Interviewer: One aspartate on the target, a (p)ppGpp synthase/HD superfamily hydrolase from Hyphomicrobiales, meets a tyrosine and arginines from both chains of an antibody Fv.

The target sequence is: MTMLRDAITMAALAHDGQTDKIGAPYIFHPLRVASTFSDEMLQVIAVLHDVVEDTDTALSDIDARFPQAVVNAVEALTRRSEESYKKFIDRVALNPNARLVKIADIRDNLRPGRTPSSAV

The starting Fv is: VH: QVQLQESGPGLVKPSETLSLTCAVSGHSISEDYYYGWIRQPPGRGLEWIGSIRSEGSISTNPSLKSRATISVDTSKNQFSLKLNSVTAADTAVYYCARKDYTTKRFAYWGQGTLVTVSS VL: DIQLTQSPSFLSASVGDRVTIICRASQGAGSTAAWYQQKPGKAPKLLIYATSNLVSGVPSRFSGSGSGTEFTLTISSLQPEDFATYYCQQRRGAFLTFGQGTKVEIK

Structure prediction before any mutation:
Amino acid sequence: MTMLRDAITMAALAHDGQTDKIGAPYIFHPLRVASTFSDEMLQVIAVLHDVVEDTDTALSDIDARFPQAVVNAVEALTRRSEESYKKFIDRVALNPNARLVKIADIRDNLRPGRTPSSAV
Amino acid sequence: QVQLQESGPGLVKPSETLSLTCAVSGHSISEDYYYGWIRQPPGRGLEWIGSIRSEGSISTNPSLKSRATISVDTSKNQFSLKLNSVTAADTAVYYCARKDYTTKRFAYWGQGTLVTVSS
Amino acid sequence: DIQLTQSPSFLSASVGDRVTIICRASQGAGSTAAWYQQKPGKAPKLLIYATSNLVSGVPSRFSGSGSGTEFTLTISSLQPEDFATYYCQQRRGAFLTFGQGTKVEIK
């Protein structure tokens, strides 16, 4: 609970001012991804999955607050310079926790903002 | 090699919409980078207008949020800026740019295009 | 909103001089700074990110430091090609702010 609270606080600050294409707060995306898991560690990784990419937050800031498994998964989910998307996805697949979060991330990105295409 | 090139009208009349497009080469825009627009009035400093990630997250300078729209067209490998209701204060060189994942800052810039708002 | 104020706004220096530019933020403990160089008629060029990290290919005479609300760009021995305007930049959430710029002229 404290771990998830700290992750949500960090992500909410990091994504402040971001919106999706329909104008909703971007923070709802990582929160929706987190909500697909019951395991707290996966929830924390999901909440933080874009924080290093999108903000000045470093992996060392995450390491100071969260277990190594979270740090390793967030690192795996963080794209590197000169890394093609295919290479990035291949690297994500090597971390079991990052893989699960990325699958959920992709599913959320494919959900329509409208009702007709959400029949899963 | 990443290259970015601004295009659009160099002259826009007051109260109309400024519309610019940035062509991206060297990679597919669907590779999920952050892109942005920055402007610079003649003889003045840089002003960030906004950023867009190709999967749809947007952030916009609060001072311009009511007038600025940033969008991506993956089929054309382009992203765009529309700025409504322009005045002479919107006269500037407009740059498009892309972030680098290591630096988390705009490391790749277009050459810039001057847009003049005048009757 | 974060406001960034650079000091000085303008300076004139000789080749070989040590040049220091200061960027002060109106708020924001835990922030980092980036620094850009812009030559006349050219797009800005990123020099420093995360306060002190030099971008690959940037000469080692450039350095950055700072924390809290004050950040510094230093050029240890000014060269003729360093004639430019320098901008600091910070981020809060998704919002980016540039300083007003410091124009460096060579005597």
């Amino acid at each position: 609970m404290t771990m998830l609270r700290d992750a949500i606080t960090m992500a909410a600050l990091a994504h402040d001012g971001q919106t999706d294409k329909i104008g909703a707060p971007y923070i709802f995306h990582p929160l929706r991804v987190a909500s697909t898991f019951s395991d707290e560690m996966l929830q924390v990784i999901a909440v933080l999955h874009d924080v290093v990419e999108d903000t000045d937050t470093a992996l060392s800031d995450i390491d100071a607050r969260f277990p190594q498994a979270v740090v390793n998964a967030v690192e795996a989910l963080t794209r590197r310079s000169e890394e093609s998307y295919k290479k990035f996805i291949d690297r994500v697949a090597l971390n079991p926790n990052a893989r699960l979060v990325k699958i959920a991330d992709i599913r959320d990105n494919l959900r329509p903002g409208r009702t007709p295409s959400s029949a899963v | 090699q990443v290259q970015l090139q601004e295009s659009g009208p160099g002259l826009v009349k007051p109260s109309e919409t400024l519309s610019l497009t940035c062509a991206v080469s060297g990679h597919s825009i669907s590779e999920d980078y952050y892109y942005g627009w920055i402007r610079q009035p003649p003889g003045r400093g840089l002003e960030w207008i906004g950023s867009i990630r190709s999967e749809g997250s947007i952030s916009t300078n609060p001072s311009l949020k009511s007038r600025a729209t940033i969008s991506v067209d993956t089929s054309k490998n382009q992203f765009s800026l529309k700025l409504n209701s322009v005045t002479a204060a919107d006269t500037a060189v407009y740059y498009c740019a892309r972030k680098d994942y290591t630096t988390k800052r705009f490391a790749y810039w277009g050459q810039g295009t001057l847009v003049t708002v005048s009757s | 909103d974060i406001q960034l104020t650079q000091s000085p706004s303008f300076l004139s220096a000789s080749v070989g001089d040590r040049v220091t530019i200061i960027c002060r933020a109106s708020q924001g403990a835990g922030s980092t700074a980036a620094w850009y160089q812009q030559k006349p008629g050219k797009a800005p060029k990123l020099l420093i990110y995360a306060t002190s990290n030099l971008v690959s290919g940037v000469p080692s005479r450039f350095s950055g430091s700072g924390s809290g609300t004050e950040f510094t760009l230093t050029i240890s021995s000014l060269q003729p090609e360093d004639f430019a305007t320098y901008y600091c930049q910070q981020r809060r959430g998704a919002f980016l702010t540039f300083g007003q710029g410091t124009k460096v002229e060579i005597k």

Which aspartate is it?

Designer: Asp54, numbering sequentially along each chain rather than by an antibody scheme. It forms a salt bridge with heavy-chain Arg53 and hydrogen bonds with heavy-chain Tyr34 and light-chain Arg91. Residues I name without a chain belong to the target. All structures and binding effects here are computed predictions, not laboratory measurements.

Interviewer: The first round combines heavy-chain E31Q and S57L with light-chain A94H. Is binding lost?

Designer: Originally, the glutamate pairs with Arg79, the serine rests against Tyr26, and the alanine touches Gln18 while bonding backbone to backbone with Asp16. Yes, predicted binding falls sharply, and no reliable pose emerges. Histidine may be too bulky there, but the replacements cannot be judged separately.

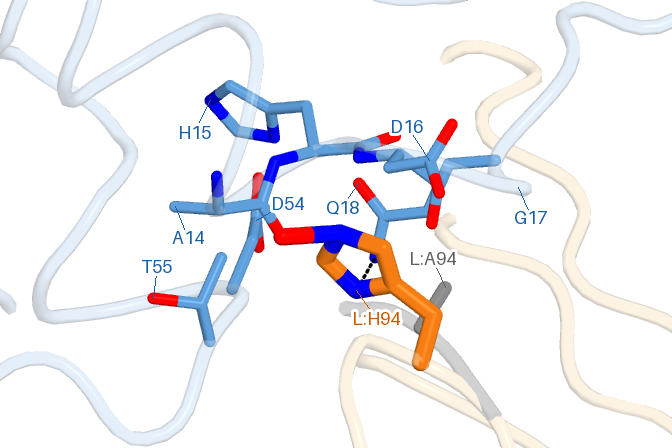
Light-chain A94H is shown near Asp16, Gly17 and Gln18, with the old side chain gray, the new one orange and target residues blue. Dashes in these pictures mark polar contacts in a single prediction; some don't hold up in repeat predictions, and the text doesn't count them.

Interviewer: Back on the starting sequence, are heavy-chain E31S and T102S favourable?

Designer: The glutamate has its Arg79 salt bridge, and the threonine hydrogen-bonds to Ser81. No, the pair is predicted to be unfavourable. Heavy-chain Ser31 keeps only the backbone bond to Arg79, and heavy-chain Ser102 hardly reaches Ser81. Weaker polar contact with this target loop may be the cost.

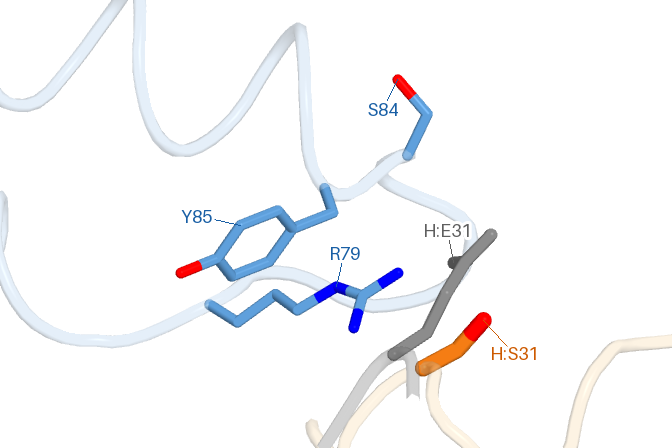
Heavy-chain E31S is shown with Arg79, Ser84 and Tyr85.

Interviewer: Up, down or flat for heavy-chain E31D with Y101R?

Designer: The glutamate again starts on Arg79, while the tyrosine lies against Glu53, Arg79 and Arg80. Up, in the prediction, so this becomes the parent sequence, the one later rounds build on. The aspartate only grazes Arg79, and the new arginine lies against Ser81 and the like-charged Arg79. These contacts do not explain the gain.

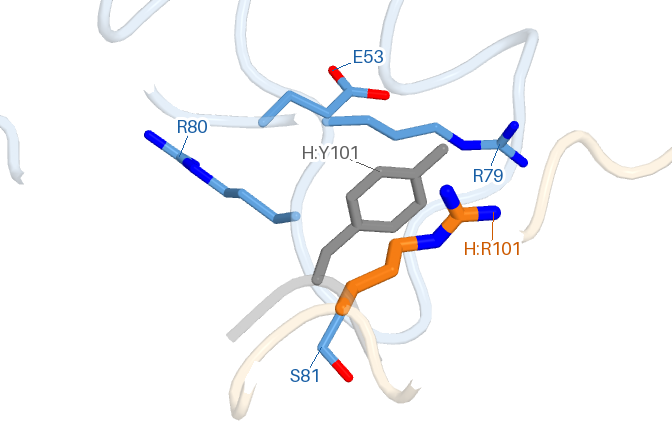
Heavy-chain Y101R is shown among Glu53, Arg79, Arg80 and Ser81.

Interviewer: Do heavy-chain K104Y and light-chain A94K improve on that parent sequence?

Designer: The existing lysine bonds to the backbone of Val52, Thr55 and Thr57, and the alanine sits along Asp16, Gly17 and Gln18. No, predicted binding declines steeply, with no dependable pose. A lysine's ammonium group can gather backbone carbonyls as tyrosine cannot, though either replacement could be responsible.

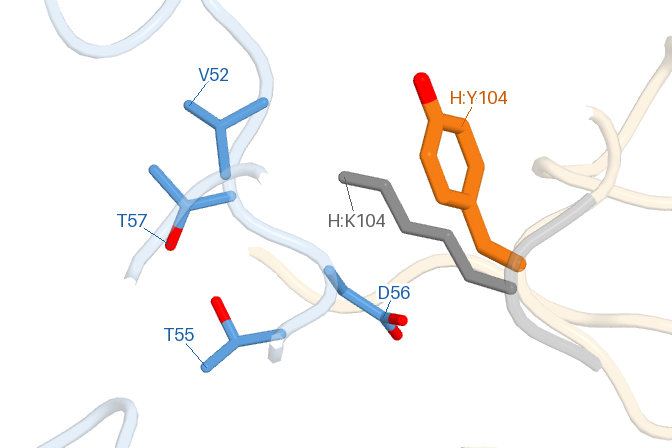
Heavy-chain K104Y is laid onto the earlier pose beside Val52, Thr55, Asp56 and Thr57.

Interviewer: Is binding lost with heavy-chain E55Y?

Designer: This CDR-H2 glutamate has no stable target contact. Yes, modelled binding declines. The tyrosine reaches Pro116, but heavy-chain Ser57 loses its hydrogen bond to Gln18, so the ring may gain its contact at a neighbour's expense.

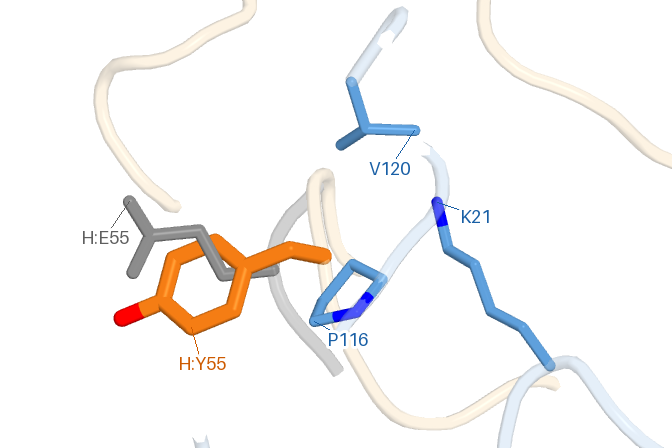
Heavy-chain E55Y appears with Lys21, Pro116 and Val120.

Interviewer: Is light-chain A94E favourable on its own?

Designer: That is the CDR-L3 alanine bonded to Asp16's backbone and tucked against Gly17 and Gln18. No, it is predicted to be strongly unfavourable. The pose shifts, the glutamate merely brushes Gly17 and Thr19, and heavy-chain Tyr34 loses contacts with Gln18 and Asp54. The longer side chain probably does not fit so near the target's backbone.

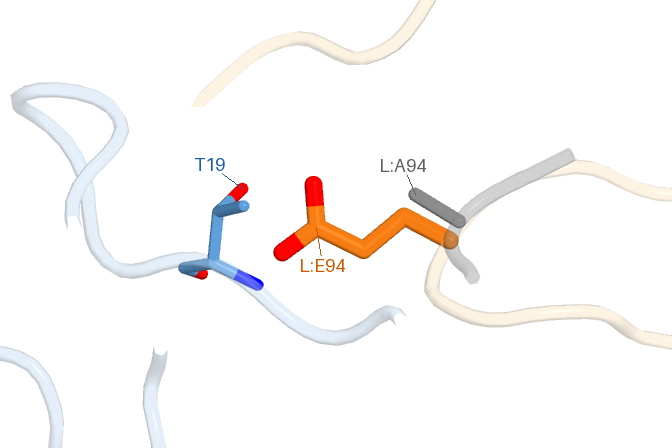
Light-chain A94E is shown near Thr19, with the old binder laid onto the new pose.

Interviewer: Which way does binding go with heavy-chain S59N and D100T?

Designer: The serine lightly touches Gly17 and Gln18, as the aspartate does Ser81. Down, as computed. The asparagine settles against Gln18, while the threonine finds no lasting partner. These small changes leave the decline unexplained.

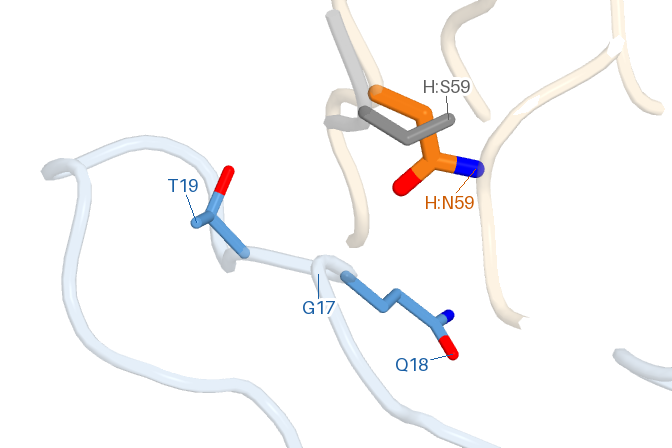
Heavy-chain S59N is shown beside Gly17, Gln18 and Thr19.

Interviewer: Does heavy-chain R101Q with light-chain F95D improve on the parent sequence?

Designer: The arginine lies against Arg79 and Ser81, and the phenylalanine covers Asp16 and Gly17. No, predicted binding drops greatly, and the pose is uncertain. Trading an aromatic ring for a negative charge beside Asp16 is a plausible cause, but the glutamine may contribute.

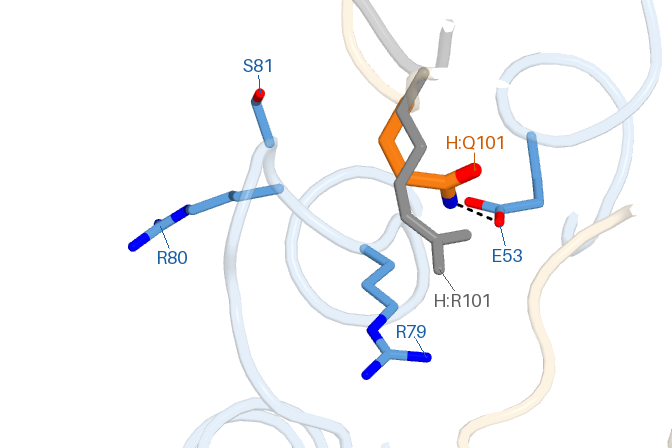
Heavy-chain R101Q appears with Glu53, Arg79, Arg80 and Ser81.

Interviewer: Does heavy-chain T102D cost any binding?

Designer: In the parent sequence, this CDR-H3 threonine only skims Ser81. No, predicted binding is preserved. The aspartate presses against Ser81 and bonds to its backbone, perhaps just repaying the cost of drawing a charge out of water. It is not carried forward.

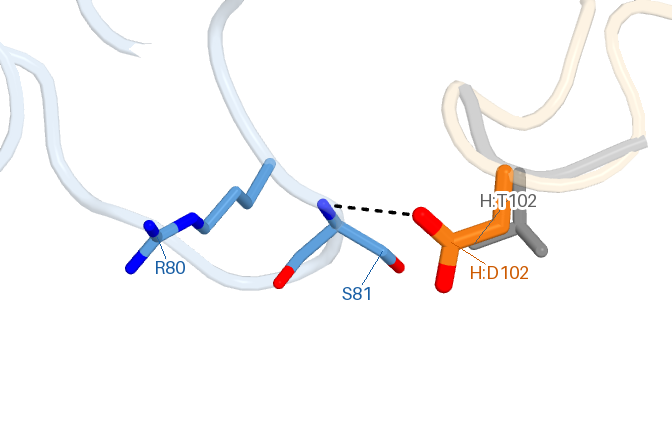
Heavy-chain T102D is shown with Arg80 and Ser81.

Interviewer: Are heavy-chain Y34T and T102Y plus light-chain A94T favourable?

Designer: Heavy-chain Tyr34 bonds to Gln18 and leans on Asp54, heavy-chain Thr102 skims Ser81, and the alanine lines Asp16 through Gln18. No, the prediction is strongly unfavourable. Heavy-chain Thr34 has no stable contact, and heavy-chain Tyr102 adds little. Light-chain Thr94 keeps the backbone bond and adds hydrogen bonds, but light-chain Phe95 leaves Asp16. Crowding there is possible, though this round isolates nothing.

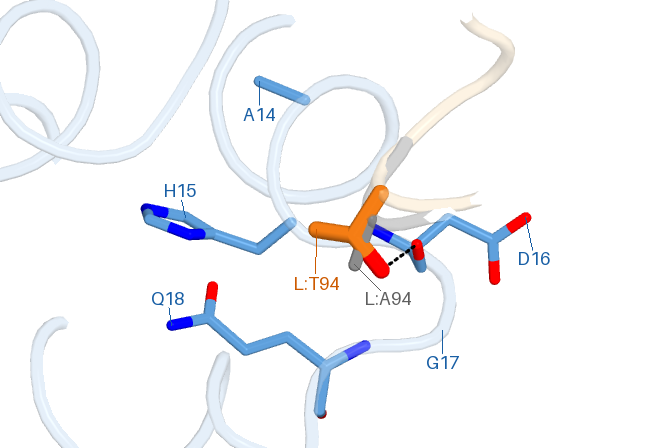
Light-chain A94T is shown along the target stretch from Ala14 to Gln18.

Interviewer: Up, down or flat for light-chain G30S?

Designer: This CDR-L1 glycine makes no consistent target contact. Flat, by prediction, so the parent sequence stays. The serine makes none either. Light-chain Arg92 loses its salt bridge to Asp16, suggesting that this pairing matters little.

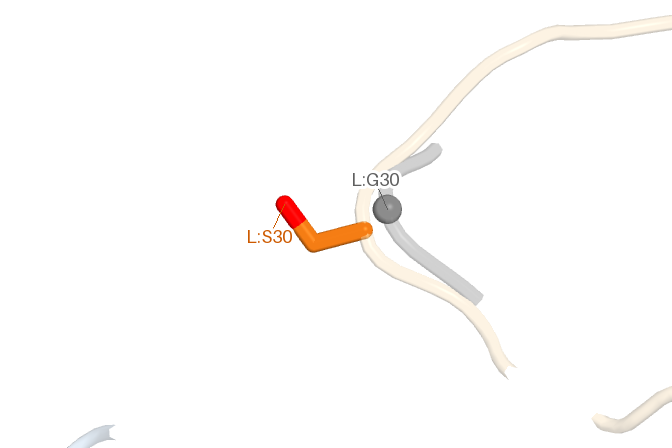
Light-chain G30S is shown with no target residue close enough to draw.

Interviewer: Does light-chain A94P improve binding?

Designer: The alanine still has its backbone bond to Asp16 and its fit against Gly17 and Gln18. No, expected binding is far weaker. Proline keeps the packing but loses the bond. It lacks a backbone NH and constrains the loop, so, like the other replacements here, it probably spoils a close fit that alanine allows.

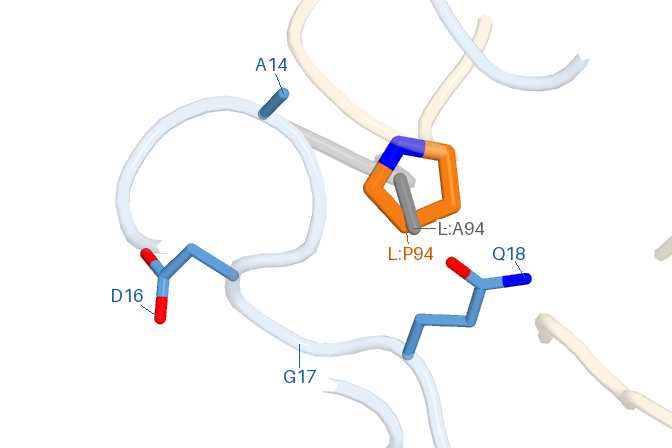
Light-chain A94P appears with Ala14, Asp16, Gly17 and Gln18.

Interviewer: Is binding lost with heavy-chain D100N and light-chain R91Y?

Designer: The aspartate grazes Ser81, while the arginine bonds to Asp54's backbone and lies against Asp56. No, computed binding holds about level, and the parent sequence stays. The asparagine has no regular contact, the tyrosine still covers Asp56, and light-chain Ser31 gains a bond to Asp56. Packing may be enough at light-chain position 91.

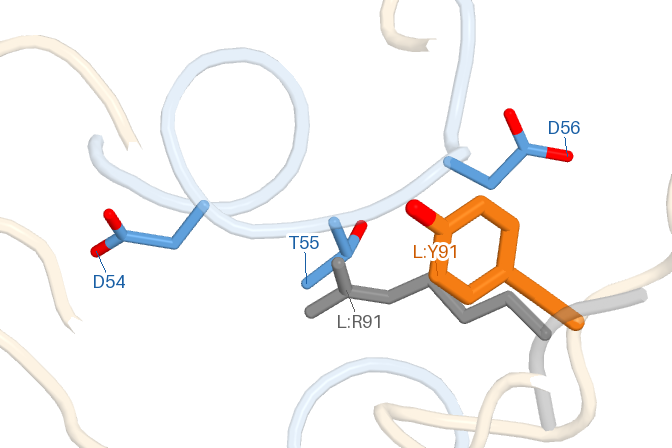
Light-chain R91Y is shown beside Asp54, Thr55 and Asp56.

Interviewer: Is heavy-chain E55Y with light-chain V55L and R91L favourable?

Designer: Of the old residues, only the arginine steadily touches the target, at Asp54 and Asp56. Yes, the prediction is favourable, and all three enter the parent sequence. Heavy-chain Tyr55 meets Pro116, light-chain Leu91 rests on Asp56, and light-chain Leu55 has no stable contact. Heavy-chain Arg98 gains a salt bridge to Glu82, although bridges to Asp16 and Asp56 disappear. Since heavy-chain E55Y alone lowers predicted binding, the light-chain replacements probably matter, but their shares are unknown.

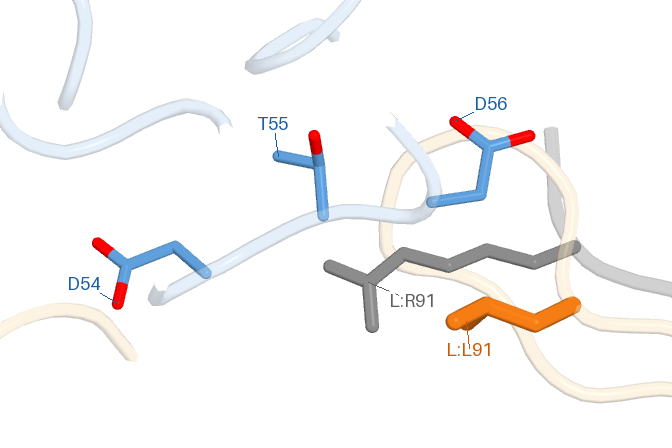
Light-chain R91L is shown beside Asp54, Thr55 and Asp56.

Interviewer: Up, down or flat for heavy-chain I52V and I58V with light-chain L91I?

Designer: Both heavy-chain isoleucines lie against Lys21, and the leucine against Asp56. Down, in the model. Neither valine keeps the Lys21 packing, though heavy-chain Val58 still bonds to Thr19 and light-chain Ile91 still meets Asp56. Salt bridges to Glu53 and Glu82 also go. Valine may be too short to cover the lysine's hydrocarbon stem, but no replacement is isolated.

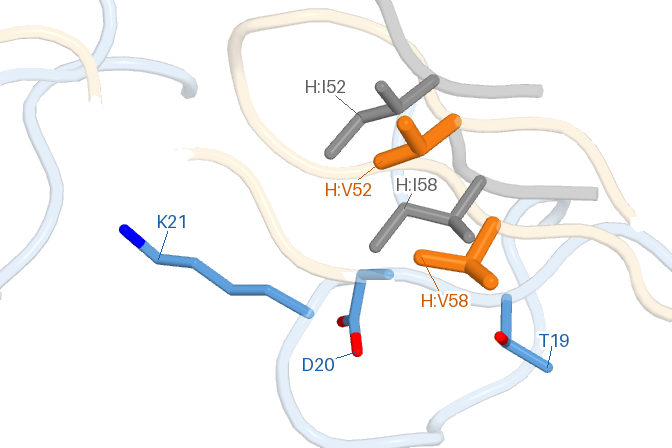
Heavy-chain I58V and I52V appear with Thr19, Asp20 and Lys21.

Interviewer: Does heavy-chain Y34T alone improve on the parent sequence?

Designer: This CDR-H1 tyrosine hydrogen-bonds to Gln18 and Asp54 and leans on the latter. Yes, predicted binding improves, and the replacement is kept. The threonine has no lasting contact, but heavy-chain Thr74, in the framework, now reaches Pro116 and Ser118. Removing the ring may let the heavy chain settle differently. The earlier decline involving this replacement may therefore reflect its companions or the different parent sequence.

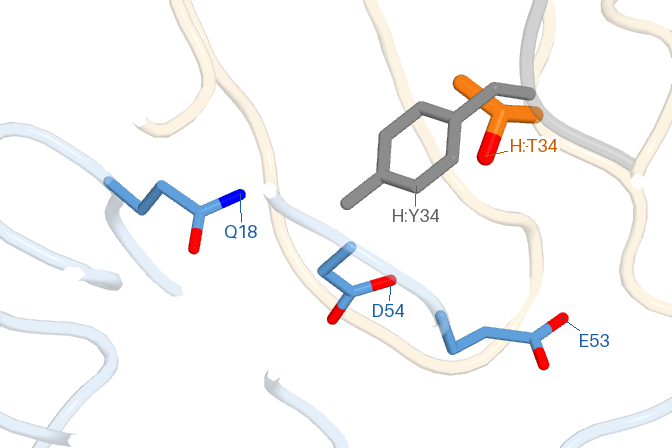
Heavy-chain Y34T is shown with Gln18, Glu53 and Asp54.

Interviewer: Which design is best overall?

Designer: That one, with heavy-chain E31D, Y34T, E55Y and Y101R and light-chain V55L and R91L. Its predicted binding is far better than at the start, and its interface is modelled with confidence.

Its sequence is: VH: QVQLQESGPGLVKPSETLSLTCAVSGHSISDDYTYGWIRQPPGRGLEWIGSIRSYGSISTNPSLKSRATISVDTSKNQFSLKLNSVTAADTAVYYCARKDRTTKRFAYWGQGTLVTVSS VL: DIQLTQSPSFLSASVGDRVTIICRASQGAGSTAAWYQQKPGKAPKLLIYATSNLLSGVPSRFSGSGSGTEFTLTISSLQPEDFATYYCQQLRGAFLTFGQGTKVEIK

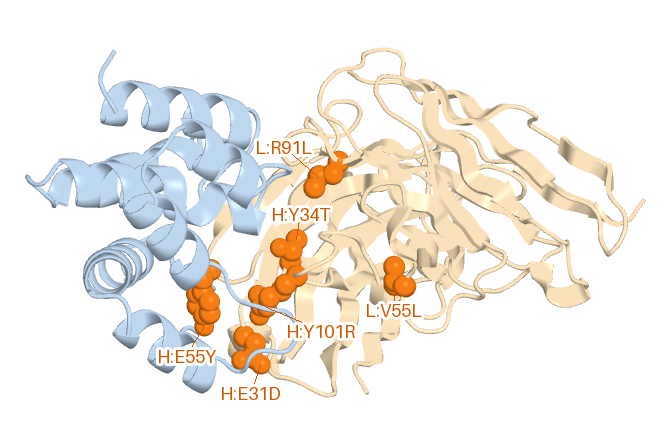
The final complex shows the target in pale blue and the binder in pale orange, with side chains that differ from the start as orange spheres.

Interviewer: What does this target want from a binder?

Designer: The predictions favour positive side chains facing its acidic surface: heavy-chain Arg53 at Asp50 and Asp54, heavy-chain Arg101 at Glu53, and heavy-chain Arg98 at Glu82, with heavy-chain Lys104 holding the backbone around Thr55. They also favour heavy-chain isoleucines at 52 and 58 against Lys21, light-chain Leu91 against Asp56, and light-chain Phe95 over Gly17. Those preferences rest on contacts and combined replacements.

Single replacements give firmer guidance. The predictions favour a small alanine at light-chain 94 and, in the final setting, threonine over tyrosine at heavy-chain 34. They argue against larger side chains or proline at light-chain 94, and against heavy-chain Tyr55 without its accompanying replacements. They also warn against choosing a residue just because it adds a contact, since the fit of the whole interface appears to matter more.